# Nanobody designs against a CRP-like cAMP-binding protein

Target, a CRP-like cAMP-binding protein from Hyphomicrobiales: MAEHHDYFLRKLRLGIELSQADRAALVGLCTPVRRVEPRTDLADEGSPRGGLILVLSGWACRYRVLANGNRQITGLLLPGDFSQPFGITPQRWSCSLMALTPATVCELSPRALRSLALAHPTIEDALWLDLYLERDLASELIVSLGRRSASERLACMLCEIYSRLKAVGLVDERSFDLPVTQADLADLLGLSAVHINRSLMDLRRRRLITWHGRRFEILRLRELLDLAQFEPVHSASLLSGTPELAHG

Starting nanobody, numbered sequentially along the chain: QVQLQESGGGLVQAGGSLRLSCAASGRISNMILMGWYRQAPGKERELVATIFISGRTNYADSVRGRFTIARDNAKNTVYLQMNSLNPEDTAVYYCNALEFDRDELEYELYWGQGTQVTVSS

Predicted starting complex, target first:
């Protein structure tokens, strides 16, 4: 039986060895745990903010609705993800949050988490690694929305989801649950539902993926990466070997 | 497929200095984070120092001000300069490195075999 915090701890342990004490301290911050139904808002844009929301299981998303009624999903929250980067403590929600599946979540005090990181260098490194990865995800979405075709955006997003689920142990030989609708993907990728459907059919026709019900599989990862024009050049890699201020 | 090789360990008198190095070999793309950990007999392995590819560093409180971590990205090598050593620094020192395998979309954490550091009084 998996503990509620297993995916969160797995994500933090990507490159950091956490001691038993570190793990216990992190788990102690994640209370109370609550269950939420699919399509339930967890936070409303503009409402007073209590703390960070951590997704312990299930999926959620961040979204905004523009004055004209159009919805943009600005990010997916997978098991182990925070609602916002740990170093940001705004007084009000800058976006809305909604559960996409049955989910379990908890709230964390940003102050308590920051204090723990200051006292524990291992935890601090884990949170910084998470922040670097989140920034790269946001940057890649911008590149997709600005410069990728519909099929390229979809391929890139599927590779991203695969990588994130693999990191927390939710992939079995390139097969995983993908419990989002084509409408959700459309709002994430800035495309119509028709474009998403046609792009999915194209990927299936090329024998790159299968998607039956909620079960998704990547058949040819190398070819999917090539289609995505996926470049693993992260912001951290661009900073290597050079002074921080010299490369603005 | 990536291998990490530590060197520079040995026996040193209290107050002395040592410089550890750890070189990565094999198929290498990006080492996002490299670090040094240590394990004394009967204790859990603990973080000593880490350095991100960006150059950001972090240290355990017990070594801050005495140890310095640095990396040479061209050589995929990380160094640990250890000054003002005391007997409590005696341990096996391990390096590690985090790489993102872009062909498999997978993060891989590699560990070295370790090098013994012994500080005598």

All structures and binding effects here are computed, not measured.

## Thr50 to Phe, Asn58 to Asp

In the binder's CDR2, Thr50 and Asn58 both hydrogen-bond to target Asp125, and Asn58 also bonds to Glu124 and the Pro121 backbone. Under these edits, predicted binding is far worse.

No reliable pose emerges. Both edits remove hydrogen-bond donors from an acidic patch, and Asp58 probably adds repulsion, but their effects cannot be separated. The starting sequence remains the working design.

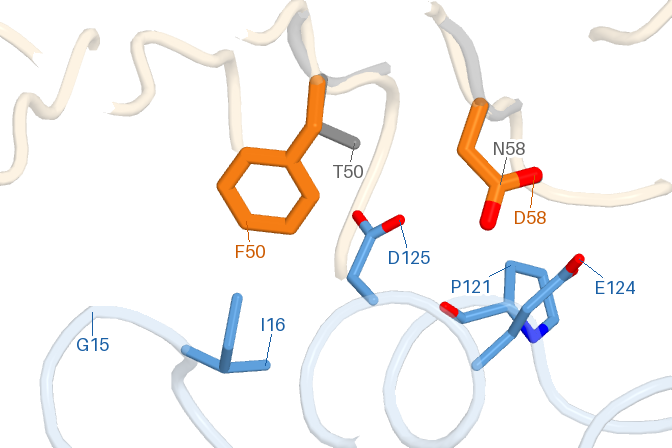
Thr50 to Phe and Asn58 to Asp, laid onto the earlier pose near target Pro121, Glu124 and Asp125, with old side chains gray, new ones orange and target residues blue. Throughout, dashed lines are the polar contacts of just the one model drawn; some don't hold up in repeat predictions, and the text doesn't count them.

## Asp103 to Glu

Asp103, in CDR3, forms a salt bridge with target Arg222. The computed verdict on this edit is roughly neutral for binding.

Glu103 only grazes target Leu221, Arg222 and Leu225, which suggests that the bridge contributes little. The working design keeps Asp103.

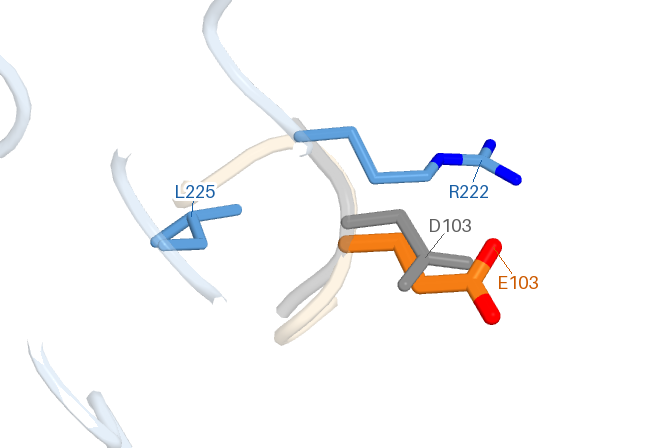
Asp103 to Glu, with target Arg222 and Leu225.

## Asn58 to Arg

Binder Asn58 hydrogen-bonds to target Glu124, Asp125 and the Pro121 backbone. The complex with Arg58 is predicted to be far looser than with the working design.

The variant has no dependable pose and is dropped. Although a positive charge might seem suited to two acids, this site probably needs asparagine's short reach and bonding geometry.

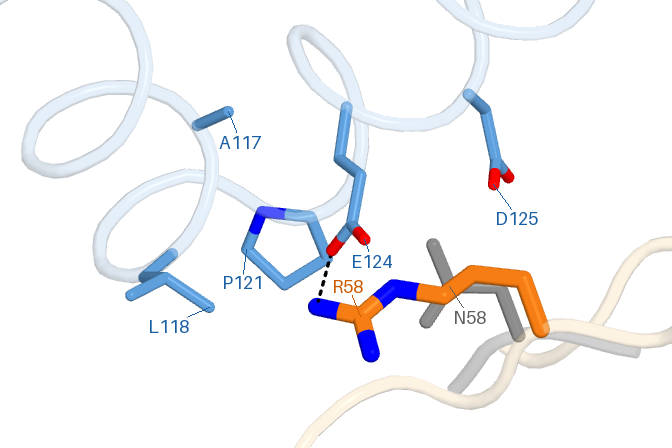
Asn58 to Arg, with target Pro121, Glu124 and Asp125.

## Tyr59 to Trp, Leu105 to Gly

Tyr59, in CDR2, brushes target Pro121. Leu105, in CDR3, packs against target Cys159, Tyr162, Ser163, Leu225 and Phe230. Under this pair, modelled binding is far worse.

The binder finds no convincing placement, and both edits are discarded. Emptying a largely hydrophobic pocket is the likelier cause, though Trp59 may contribute.

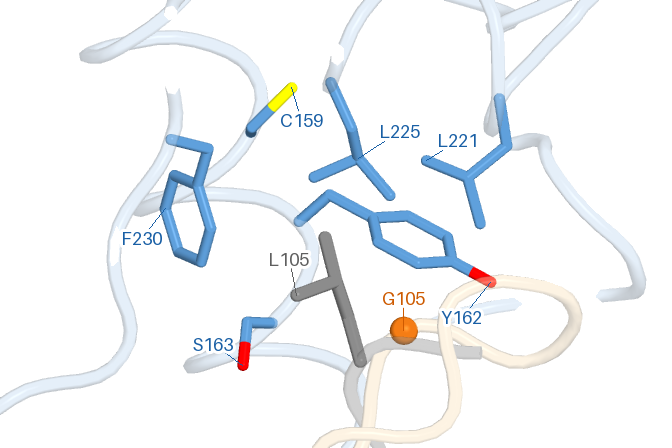
Leu105 to Gly, with target Cys159, Tyr162, Leu225 and Phe230.

## Asn30 to Ser

Asn30, in CDR1, has no lasting contact with the target. The computed verdict is that serine stabilizes binding.

Ser30 lightly touches target His234, too little to explain the gain, although a smaller side chain may fit more easily beside this loop. The variant becomes the working design.

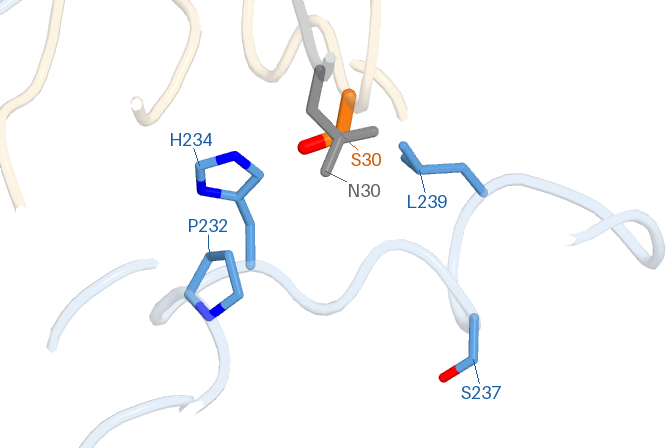
Asn30 to Ser, with target Pro232, His234 and Ser237.

## Asp103 to Phe

Binder Asp103 still pairs with target Arg222. The complex bearing Phe103 is expected to be looser than with the working design.

The ring only skims target Leu221, Arg222 and Leu225. Glutamate loses the bridge without penalty, so the likelier cost is a bulky hydrophobic group left with little to pack against. Asp103 stays.

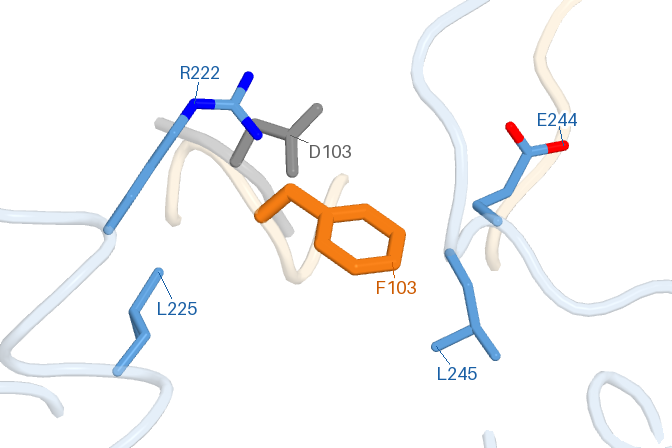
Asp103 to Phe, with target Arg222 and Leu225.

## Ser30 to Asn, Arg56 to Val

Binder Ser30 grazes target His234, while Arg56, in CDR2, forms a salt bridge with target Glu124 and lies against Trp128. Under these edits, predicted binding is far worse.

Asn30 still grazes His234, but Val56 makes no steady contact. Binder Phe52 and Ser54 lose target Tyr132 as Ile32 picks it up, and Asn58 loses its bond to Glu124. Undoing the serine gain probably compounds the loss of arginine's charge and reach. Neither edit is kept.

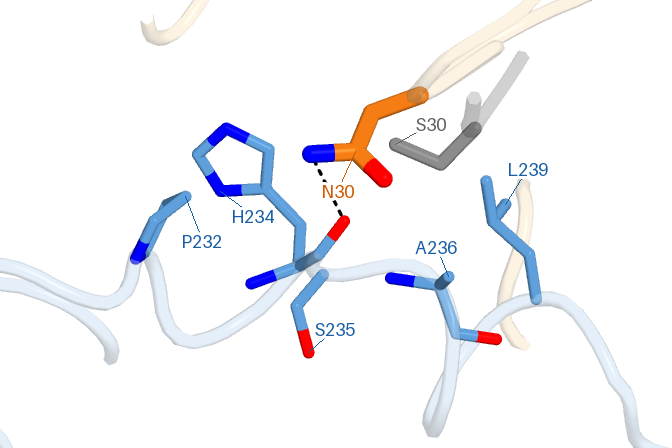
Ser30 to Asn, with target Pro232, His234 and Ala236.

## Phe52 to Ile

Phe52, in CDR2, rests against target Asp125, Trp128, Leu129 and Tyr132. The computed verdict on isoleucine is destabilizing for binding.

Ile52 retains only Trp128, and binder Ser54 loses its hydrogen bond to Tyr132. Binder Ile32 and Ile53 take up some of the packing, but a broad ring appears to cover this helix face better than a branched side chain. Phe52 stays.

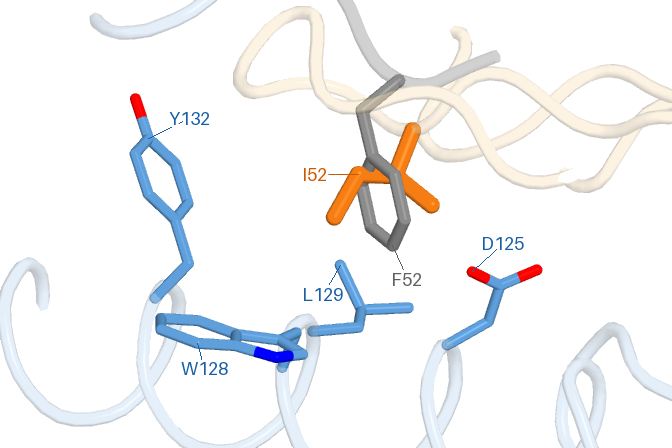
Phe52 to Ile, with target Asp125, Trp128, Leu129 and Tyr132.

## Ile53 to Ser, Asp103 to Gly

Ile53, in CDR2, has no steady target contact, and Asp103 bridges to target Arg222. The complex with both edits is predicted to be about as tight as with the working design.

Ser53 brushes target Tyr132, and Gly103 brushes Leu221 and Leu225. Unless the edits offset each other, the salt bridge again looks dispensable. The working design is unchanged.

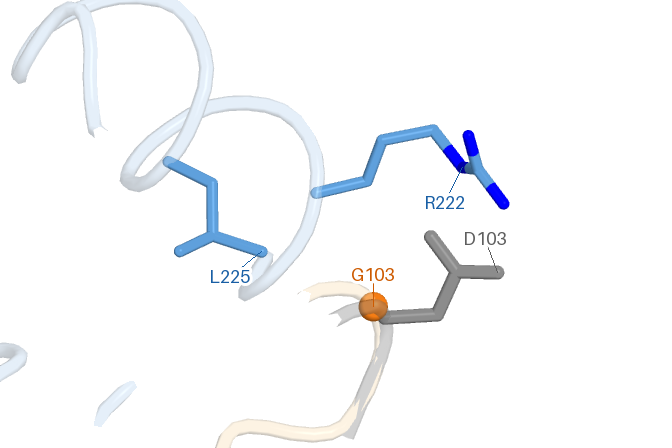
Asp103 to Gly, with target Arg222 and Leu225.

## Arg56 to Phe, Leu109 to Ser

Binder Arg56 engages target Glu124 and Trp128, and Leu109, in CDR3, packs against target Gly15. Under this pair, modelled binding is worse.

Phe56 keeps Trp128 but cannot form the salt bridge, and Ser109 hardly reaches Gly15. Binder Phe52 and Ser54 again lose target Tyr132. Arginine may help hold CDR2 in place, though Ser109 could share the cost. Both edits are dropped.

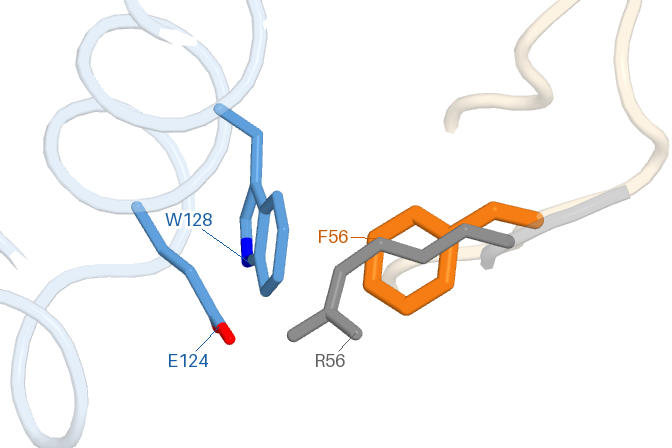
Arg56 to Phe, with target Glu124 and Trp128.

## Arg102 to Phe, Asp103 to Asn

In CDR3, Arg102 packs against target Pro232 and Asp103 pairs with Arg222. The computed verdict on the pair is destabilizing for binding.

Phe102 touches both Pro232 and Phe230, Asn103 hydrogen-bonds to Arg222, and binder Tyr107 gains target Ala167. These contacts do not explain the decline, and the working design stands.

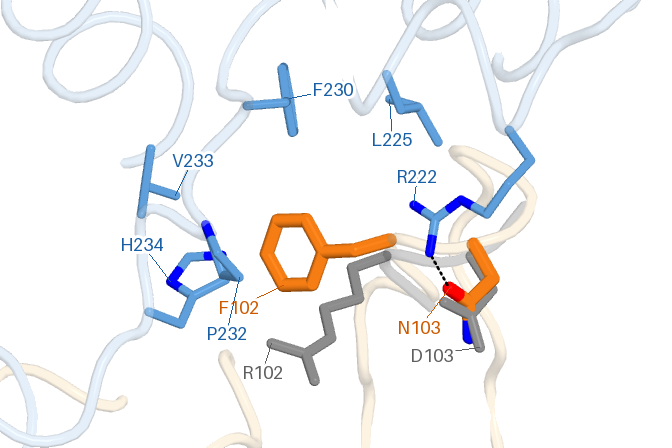
Arg102 to Phe and Asp103 to Asn, with target Arg222, Phe230 and Pro232.

## Ser54 to Tyr, Leu105 to Asn

Ser54, in CDR2, hydrogen-bonds to target Tyr132, and Leu105 fills the pocket around target Cys159, Tyr162, Leu225 and Phe230. The complex bearing these edits is expected to be looser than with the working design.

Tyr54 trades its hydrogen bond for wider packing, reaching target Ala236 and Leu239. Asn105 bonds to the Cys159 backbone and keeps Leu225 and Phe230, but loses Tyr162. Burying a polar amide in this pocket is a plausible cost, although neither edit is tested alone. Neither is kept.

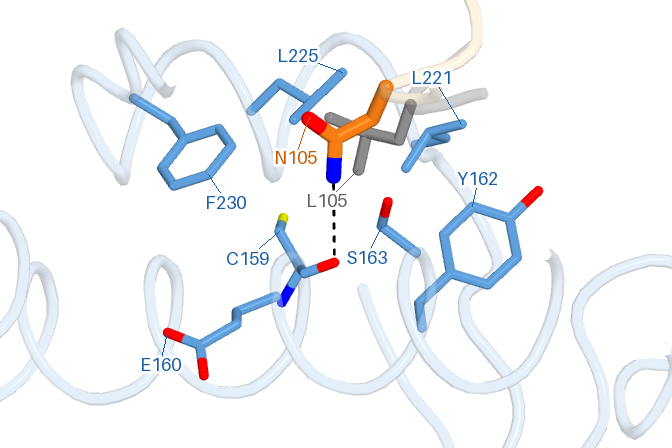
Leu105 to Asn, with target Cys159, Tyr162, Leu225 and Phe230.

## Leu33 to Ile, Met34 to Val

In CDR1, Leu33 packs against target Ile16, while Met34 has no steady target contact. Under these edits, predicted binding is better.

Ile33 only brushes target Gly15 and Ile16, and Val34 makes no lasting contact. Binder Leu98 gains target Leu14 and Tyr107 gains Ala167, while Asn58 loses its bond to Pro121 and Leu109 leaves Gly15. The benefit may be indirect, with β-branched side chains steadying the strand beneath the loops. Both edits enter the working design.

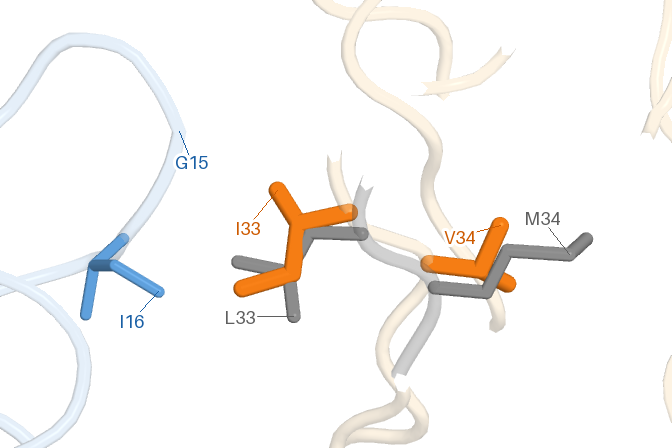
Leu33 to Ile and Met34 to Val, with target Gly15 and Ile16.

## Ile53 to Ser, Ser54 to Pro

In the working design, Ile53 now packs against target Tyr132, and Ser54 has no steady contact. The computed verdict on these edits is stabilizing for binding.

Pro54 takes over Tyr132, and Ser53 grazes target Ala236 and Leu238. Binder Ala24, Ile28 and Met31 gain contacts with target Leu239, Gly241 and Ser237, respectively, while Asp103 loses its salt bridge. Proline may stiffen the CDR2 turn as serine makes room for the target's C-terminal loop, but the two effects are not isolated. Both edits are carried forward.

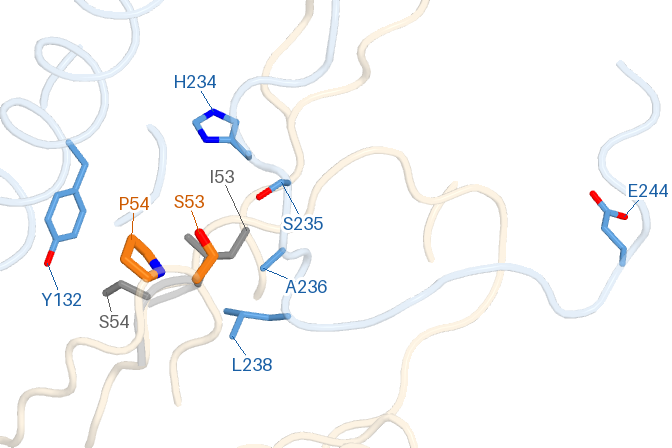
Ile53 to Ser and Ser54 to Pro, with target Tyr132, Ala236 and Leu238.

## Final design and what the target favors

The best design overall carries Ser30, Ile33, Val34, Ser53 and Pro54. It has a confidently modelled interface and is predicted to bind far better than the start.

Final sequence: QVQLQESGGGLVQAGGSLRLSCAASGRISSMIIVGWYRQAPGKERELVATIFSPGRTNYADSVRGRFTIARDNAKNTVYLQMNSLNPEDTAVYYCNALEFDRDELEYELYWGQGTQVTVSS

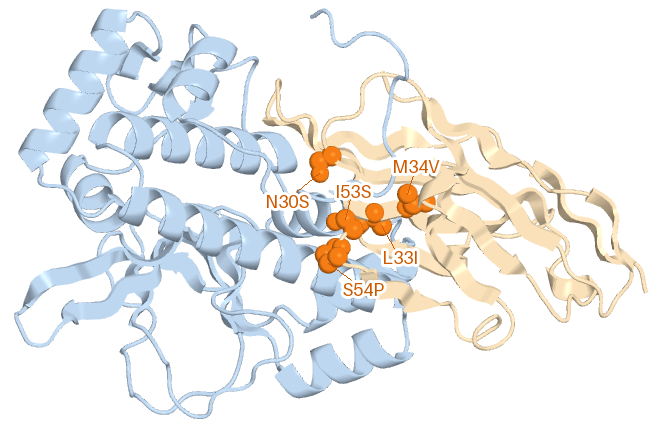
The final complex, with the target pale blue, the binder pale orange and side chains that differ from the start as orange spheres.

Against the target helix bearing Glu124 to Tyr132, the predictions favor an aromatic ring at binder position 52 and a compact hydrogen-bonding side chain at 58. Edit pairs also point to keeping Thr50 and Arg56, and to hydrophobic Leu105 for the pocket around target Tyr162, Leu225 and Phe230. Binder Arg45, Glu104 and Glu106 form salt bridges with target Glu17, Arg174 and Lys166, respectively, though their importance is untested.

The predicted gains come from modest edits around this core: serine at binder position 30, the β-branched pair at 33 and 34, and serine with proline at 53 and 54. In the final model, CDR1 and nearby framework residues hold the target loop from His234 to Thr242.

The predictions argue against arginine at binder position 58, isoleucine at 52 and phenylalanine at the otherwise fairly tolerant 103. With less certainty, they also disfavor stripping the charge from 56 or making 105 tiny or polar.